Designing a minibinder for a DUF6970 domain

A site made mostly of loops poses a mixed chemical problem: a binder must accommodate exposed backbone, acidic side chains and scattered nonpolar patches all at once. Such a site lies on the target here, a DUF6970 domain-containing protein from Cytophagales.

Target sequence: MRLVGLLILGIVFLSSSCKEENADIKEVPDCINALIEEIKAEPVWNPPAKVYQYQFEGETVYFVPQRCCDIPGTLYNESCQAICAPDGGLTGGGDGKCPNFFDDSTNEKLIWEDNRSE

Starting binder, 78 residues: GLSEEERERYIRLFNETKSQIRRVQLRLQILQMIMQGLLIQKGAGDKEFKRYRKRYMRRMETYKWLMEKLLKIWLKLQ

Predicted complex (target, then binder):
């Protein structure tokens, strides 16, 4: 009797998952969440960190803006490989590898923002 | 009131923020020079001019944030 009750509760907890449809459209990769946790383990950046999601060249990409004053931002693919630095550097052009990013990217969405006070 | 240790920390933060503002200002000046050259040679409708204007505006947002931060630190020190 007690083992049956525990199995029922375990099954209910395991089966509480929702449909995949929303996860497939807007799911943030685990490695992007890991990046966010790494940032949280550091002192608050200046300015505070943000992570944006975009559509770019038919792909979902993640952008972490530059921080003051010499650290360029990074554009990541869904596998968290760094594609390019779209901003930063002396002239704000980044590493030159994705000059069209800010012109051609669409569907900007703020995924996470560091709200810690200094 | 601030403890002596807190006050000293805010003074250091104030000076660091001032240094960051100066560095951003220099970068904005470089962008302004590039934009003025492009404006004269190619005009405001030019794609390259518009790209540098966007780079300038992004850097200006950092500048504004740092200026607000500096003000907040200064108010703590009063």
């Amino acid at each position: 009797m007690r083992l049956v009750g525990l199995l029922i509760l375990g099954i209910v907890f395991l089966s509480s998952s929702c449909k995949e449809e929303n996860a497939d459209i807007k799911e943030v990769p685990d490695c992007i969440n890991a990046l966010i946790e790494e940032i949280k383990a550091e002192p608050v950046w200046n300015p505070p960190a943000k992570v944006y999601q975009y559509q770019f060249e038919g792909e979902t990409v993640y952008f972490v803006p530059q921080r003051c004053c010499d650290i360029p931002g990074t554009l990541y693919n869904e596998s968290c490989q760094a594609i390019c630095a779209p901003d930063g550097g002396l002239t704000g052009g980044g590493d030159g590898k994705c000059p069209n990013f800010f012109d051609d990217s669409t569907n900007e969405k703020l995924i996470w923002e560091d709200n810690r006070s200094e | 009131g601030l403890s002596e240790e807190e006050r000293e920390r805010y003074i250091r933060l104030f000076n660091e923020t001032k240094s960051q503002i100066r560095r951003v200002q220099l970068r904005l000046q470089i962008l302004q020079m590039i934009m003025q050259g492009l404006l004269i040679q190619k005009g405001a409708g030019d794609k390259e001019f518009k790209r540098y204007r966007k780079r300038y505006m992004r850097r200006m947002e950092t500048y504004k944030w740092l200026m607000e931060k500096l003000l907040k630190i200064w108010l703590k020190l009063q």

The binder's first helix lies against target Asn46, Cys68 to Asp70, Leu90 and Thr91. Its second runs from target Asp103 and Phe102, past a glycine-rich loop spanning Gly88 to Gly93, to Asn46, Pro47 and Pro48. Each trial modifies the parent, meaning the best design so far. All structures and changes in binding come from computation, not measurement.

The first trial puts arginine in place of Tyr52 on the binder's second helix. Predicted binding after this substitution is much weaker. The tyrosine only grazes target Thr91, and the variant cannot be placed reliably on the target, so the contacts leave this large loss unexplained.

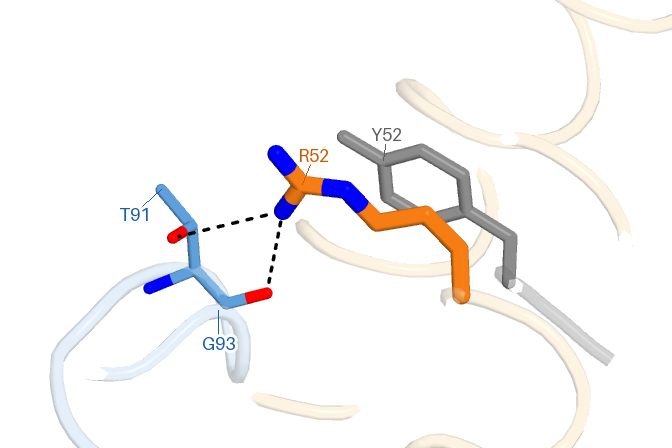
Binder Tyr52 (old side chain, gray) and arginine (new side chain, orange), with target Thr91 and Gly93 (blue). The close-ups each come from a single predicted structure, whose polar contacts are dashed; the text follows the consensus of the predictions, so the two can differ.

The second trial puts leucine in place of both binder Arg59 and Lys69. The computed result is far weaker binding. In the parent, Arg59 hydrogen-bonds to the backbone of target Gly89, and Lys69 to target Asn46. Leucine side chains can make neither bond, though the loss cannot be apportioned between them.

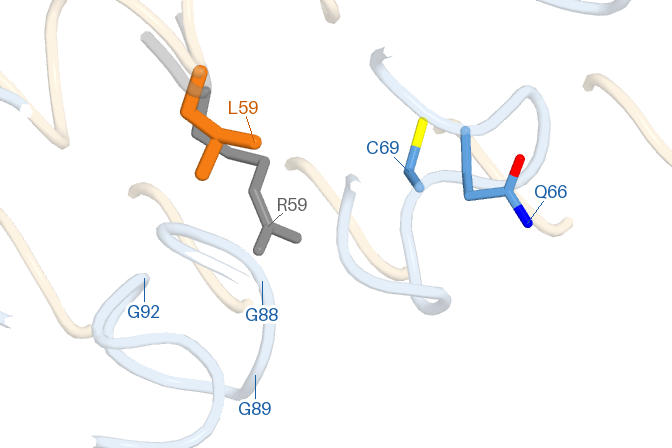
Leucine in place of binder Arg59, near target Gln66, Cys69 and Gly89.

The third trial puts alanine in place of binder Arg59. Against the parent, this variant loses on predicted affinity. No dependable structure emerges, but a methyl group cannot supply the bond to target Gly89, which suggests that arginine's reach and hydrogen-bond donors matter here.

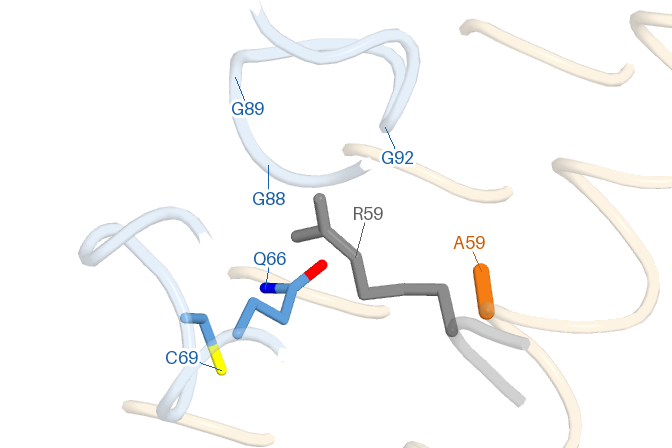
Alanine in place of binder Arg59, near target Cys69, Gly88 and Gly89.

With phenylalanine in place of binder Tyr52 and asparagine in place of Arg59, the modelled hold on the target loosens. The variant's placement is uncertain. Asparagine can donate hydrogen bonds but may be too short to reach target Gly89; removal of the tyrosine hydroxyl could also contribute.

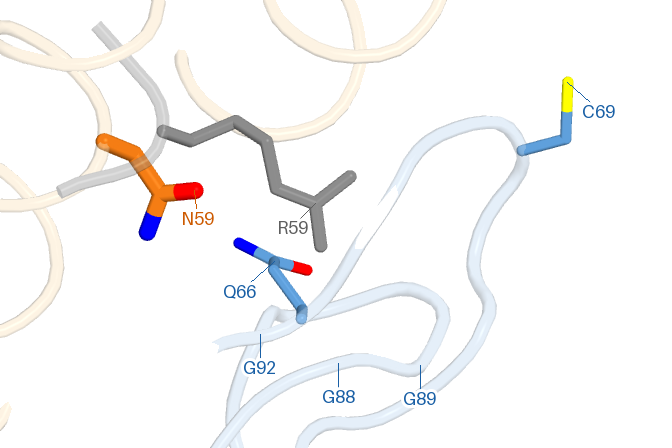
Asparagine in place of binder Arg59, near target Gln66, Gly89 and Gly92.

Lysine in place of binder Arg55 probably impairs binding, according to the prediction. The arginine rests against target Gly92 and Gly93. Lysine keeps the charge, so the flat guanidinium group may be what suits this exposed backbone, although no reliable complex is available to check the idea.

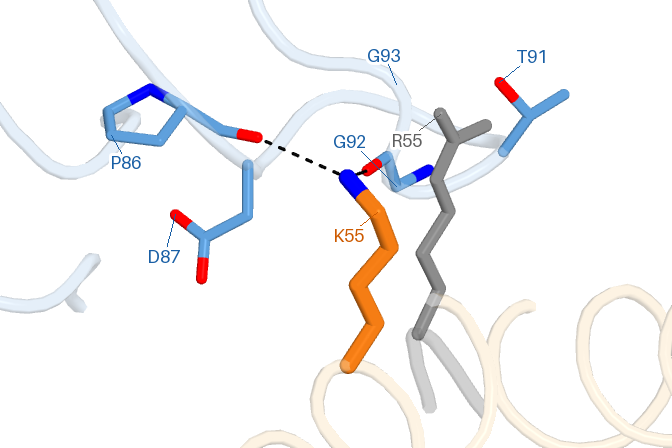
Lysine in place of binder Arg55, near target Asp87, Gly92 and Gly93.

Should the binder carry asparagine in place of Arg58, its affinity is expected to fall. Arg58 lies against the ring of target Phe102. The variant's contacts are uncertain, but a short amide plausibly covers less of that ring.

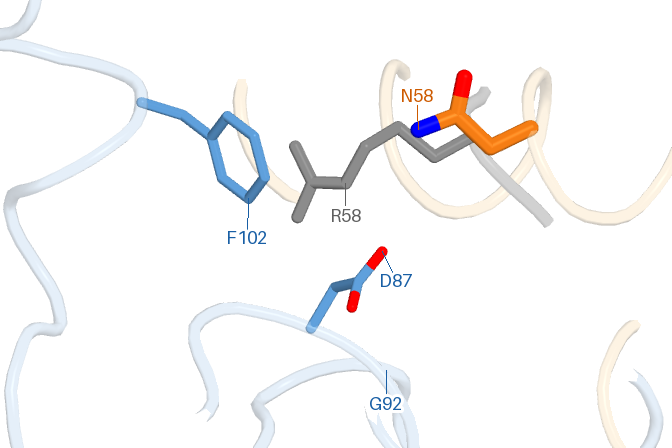
Asparagine in place of binder Arg58, near target Asp87 and Phe102.

The seventh trial puts methionine in place of Gln20 on the binder's first helix. Predicted binding after this substitution is stronger. Glutamine hydrogen-bonds to target Asn46 and touches Cys68 and Cys69, whereas methionine packs against all three. Its flexible, nonpolar thioether apparently suits the cysteines well enough to outweigh losing that bond and a salt bridge between binder Lys54 and target Asp103. Met20 is carried forward.

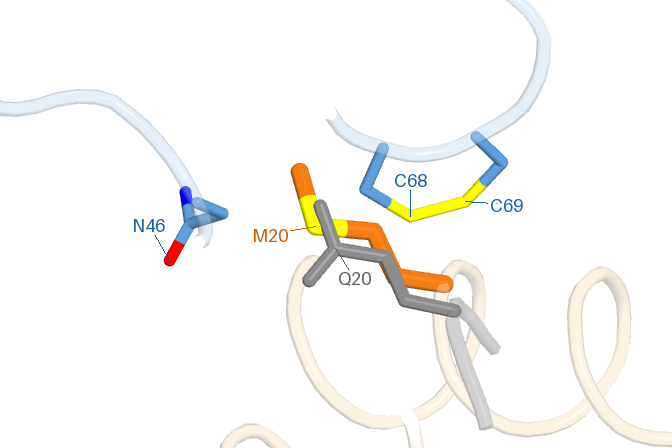
Methionine in place of binder Gln20, near target Asn46, Cys68 and Cys69.

For threonine in place of binder Arg55, the computation gives weaker binding. Threonine hydrogen-bonds to the backbone of target Gly92, and binder Arg59 gains a backbone bond to target Leu90. However, packing against target Gly93 disappears, as does the salt bridge from binder Arg51 to target Asp103. The new bonds seem insufficient to repay these losses.

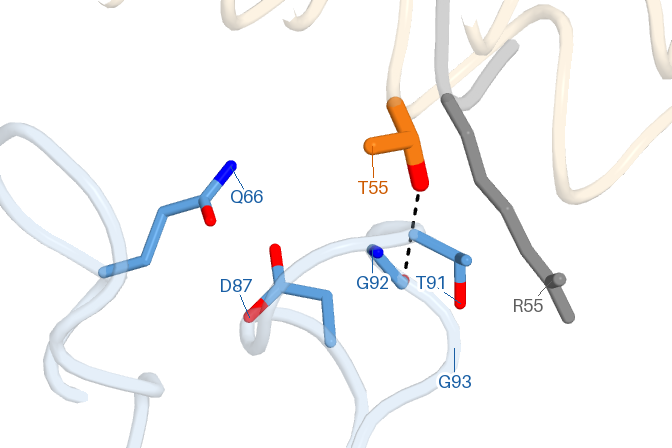
Threonine in place of binder Arg55, near target Thr91, Gly92 and Gly93.

The ninth trial combines lysine in place of binder Tyr52 with alanine in place of Arg59. Against the parent, the variant loses heavily on predicted affinity. Neither new residue keeps a steady contact, and Arg59's backbone bonds, here to target Cys69 and Gly89, vanish. Binder Thr62 gains contact with target Cys68, but binder Arg27 and Arg55 part from target Asp70 and Gly92, respectively. The disturbance thus appears to reach both helices.

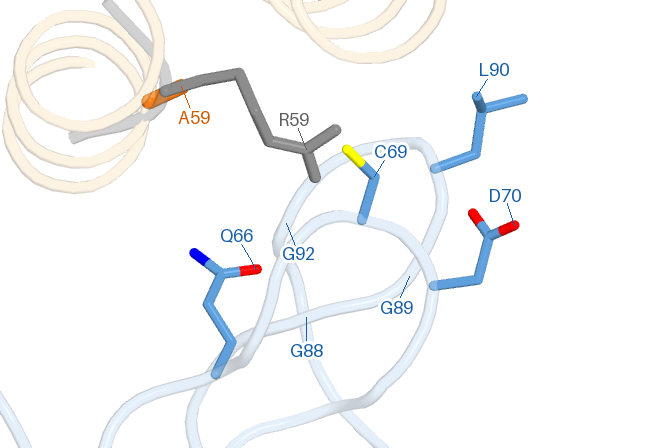
Alanine in place of binder Arg59, near target Cys69, Asp70 and Gly89.

With arginine in place of binder Lys54, the modelled hold on the target tightens. The parent's lysine scarcely reaches target Asp103, while arginine forms a salt bridge with it and lies against Phe102. The longer, flatter side chain probably helps by serving a carboxylate and an aromatic ring at once. Arg54 joins Met20 in the parent.

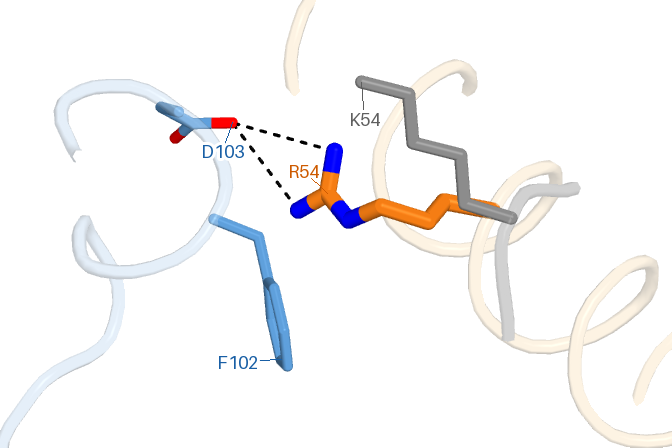
Arginine in place of binder Lys54, near target Phe102 and Asp103.

Isoleucine in place of binder Lys47, together with phenylalanine in place of Arg55, is predicted to improve binding. Position 47 only brushes the target before and after. Phe55 keeps the contacts with target Gly92 and Gly93 and adds Asp87 and Phe102, as a broad ring lying along backbone might. The salt bridge to target Asp70 passes from binder Arg59 to Arg23, while binder Arg51 and Arg59 lose hydrogen bonds to target Asn100 and Cys69, respectively. Neither substitution is tested alone, so the gain belongs to the pair, and both are carried forward.

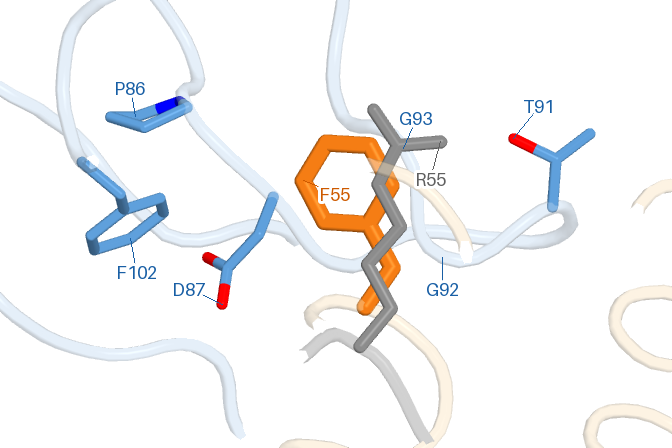
Phenylalanine in place of binder Arg55, near target Asp87, Gly92, Gly93 and Phe102.

Should the binder carry tyrosine in place of Arg51, its affinity is expected to fall sharply. Arginine packs against target Pro99, hydrogen-bonds to its backbone and pairs with Asp103. Tyrosine merely skims both residues, presumably because a neutral ring cannot reproduce that combination of charge and bonding geometry.

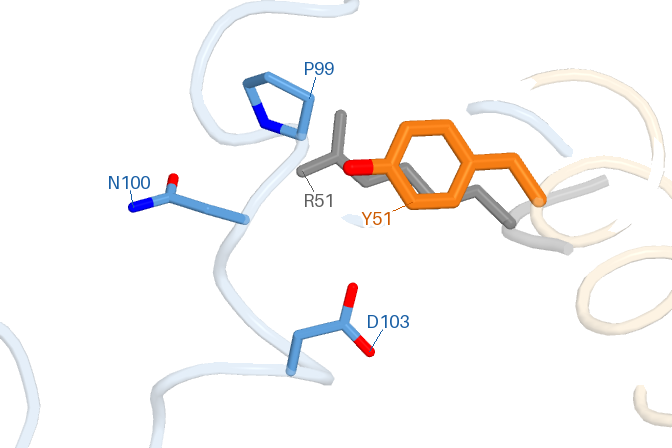
Tyrosine in place of binder Arg51, near target Pro99, Asn100 and Asp103.

The thirteenth trial puts phenylalanine in place of binder Met20 and methionine in place of Leu66. Predicted binding afterward is much weaker, with no trustworthy placement. Both original residues face target Asn46 and Cys68, Leu66 only lightly. A rigid ring may crowd this shared space, but either substitution could be responsible.

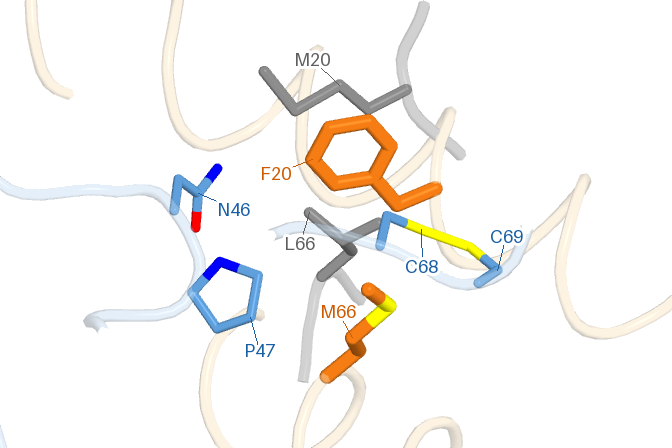
Phenylalanine in place of binder Met20 and methionine in place of Leu66, near target Asn46, Cys68 and Cys69.

For arginine in place of both binder Lys50 and Tyr52, the computation gives far weaker binding. Neither parent residue steadily touches the target, and the variant has no well-defined position, so contacts offer no explanation. The result does resemble that of Arg52 alone.

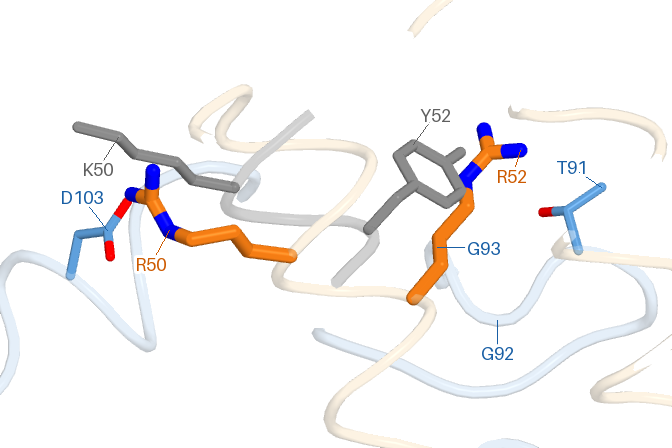
Arginine in place of binder Lys50 and Tyr52, with target Thr91, Gly93 and Asp103.

The fifteenth trial puts methionine in place of binder Phe55. Against the parent, this variant loses by a wide margin on predicted affinity. Methionine still covers target Gly92 and Gly93 but gives up Asp87 and Phe102. Binder Arg59 trades its backbone bond to target Leu90 for one to Cys69, and binder Leu31 and Lys69 release target Thr91 and Glu118, respectively. Nonpolar character alone seems unable to replace the ring.

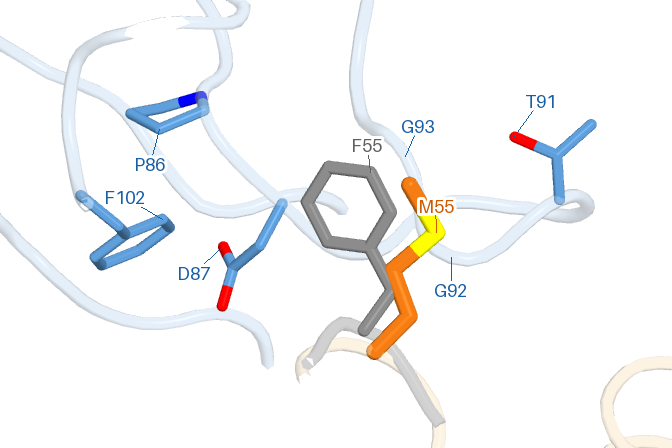
Methionine in place of binder Phe55, near target Asp87, Gly92, Gly93 and Phe102.

With valine in place of binder Gly37 and threonine in place of Phe55, the modelled hold loosens. Position 37, on the first helix, makes no lasting contact either way, and threonine only grazes target Thr91 and Gly92. Binder Arg59 leaves the backbone of target Gly89 and Leu90 to pair with Asp87, and binder Lys69 loses target Glu118. Poorer coverage of the loop is a likely cause, though valine's share is unknown.

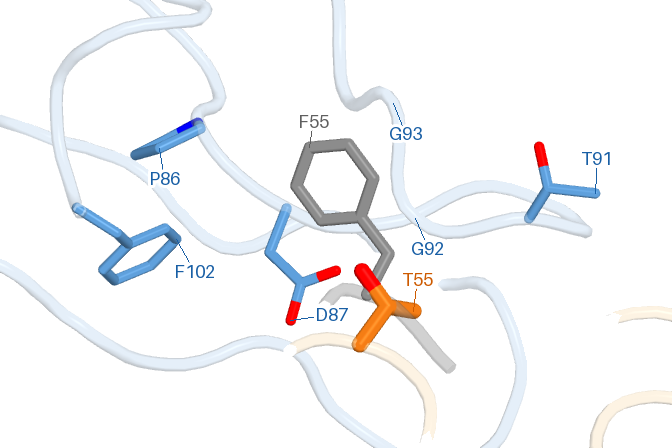
Threonine in place of binder Phe55, near target Thr91, Gly92 and Phe102.

Isoleucine in place of binder Arg58 probably makes little difference to binding, by the prediction. In this parent, arginine pairs with target Asp87 and lies against Phe102; isoleucine just brushes Gln66 and Asp87. The contacts do not explain this tolerance, though binder Phe55, absent when asparagine was tried, now also covers target Phe102. The parent keeps Arg58.

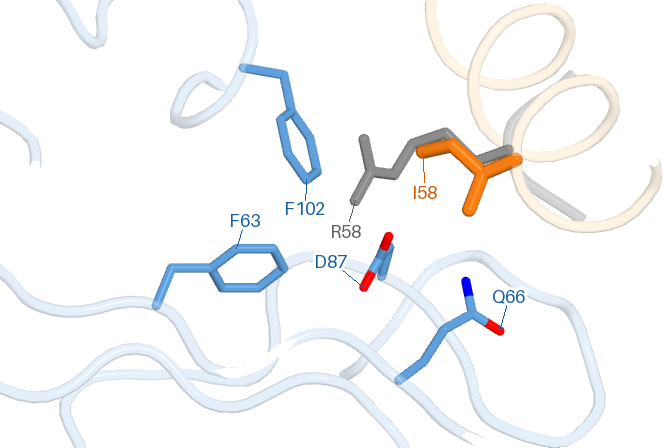
Isoleucine in place of binder Arg58, near target Gln66, Asp87 and Phe102.

Should the current parent carry arginine in place of Tyr52, its affinity is expected to fall steeply. Unlike tyrosine, arginine hydrogen-bonds to the backbone of target Thr91 and packs along Thr91 to Gly93. Yet the binder shifts. Its Phe55 moves from target Gly93 to Gln66 and Gly88, its Thr62 meets target Pro47, and its Arg58 and Arg59 lose target Phe102 and Leu90, respectively. The new contacts appear to come at the expense of the overall fit.

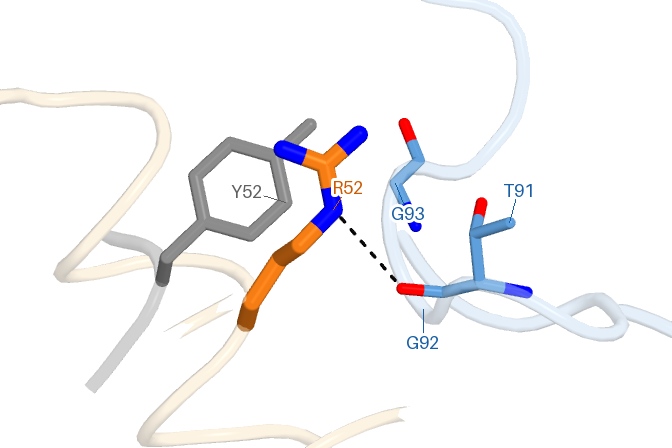
Arginine in place of binder Tyr52, near target Thr91, Gly92 and Gly93.

The nineteenth trial puts valine in place of Ile30 on the binder's first helix. Predicted binding afterward is about the same. Valine, one carbon smaller, loses the contact with target Leu90, which suggests that this contact contributes little. The parent keeps Ile30.

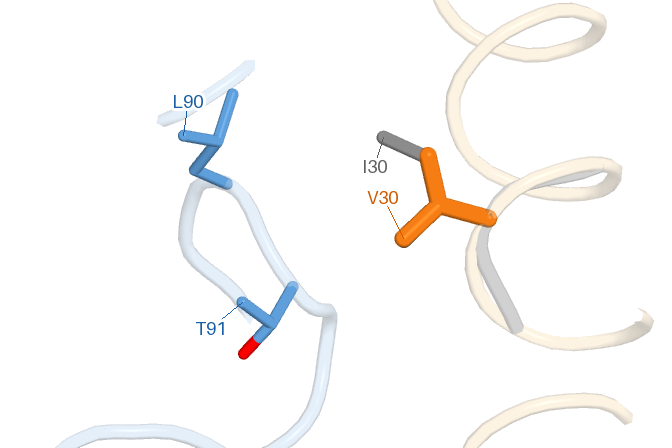
Valine in place of binder Ile30, near target Leu90 and Thr91.

The best design carries Met20, Ile47, Arg54 and Phe55. It is predicted to bind far better than the starting binder, through a confidently modelled interface.

Final sequence: GLSEEERERYIRLFNETKSMIRRVQLRLQILQMIMQGLLIQKGAGDIEFKRYRRFYMRRMETYKWLMEKLLKIWLKLQ

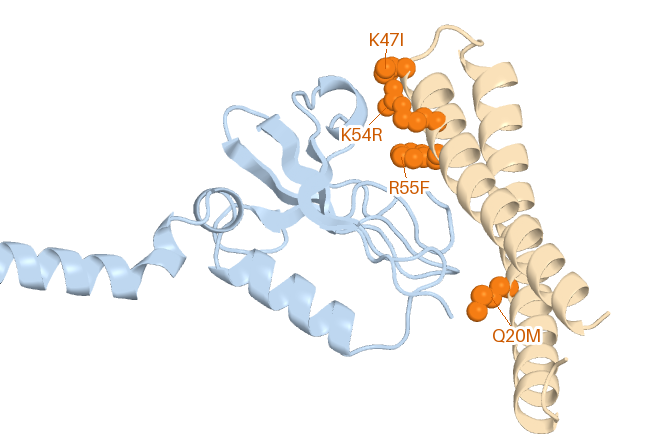
The final complex, with the target pale blue, the binder pale orange and the substituted side chains as orange spheres.

For this target, the predictions favor a flexible nonpolar side chain at binder position 20, against target Cys68 and Cys69, and an aromatic ring at position 55, spanning the glycine-rich loop and target Phe102. They favor arginine at binder positions 51 and 54, beside target Asp103, and at 59, where it reaches the backbone of target Gly89 and Leu90. Binder Arg23 and Arg27 at target Asp70, and binder Leu31, Trp65 and Lys69, also line the interface but are not tested individually. Positions 30 and 58 tolerate valine and isoleucine, respectively, in the final design.

The predictions disfavor shortening binder Arg59, replacing Arg51 with tyrosine, giving up the ring at 55 or introducing positive charge at 52. They also caution against judging a substitution by a new hydrogen bond alone, since contacts elsewhere may be lost as it forms.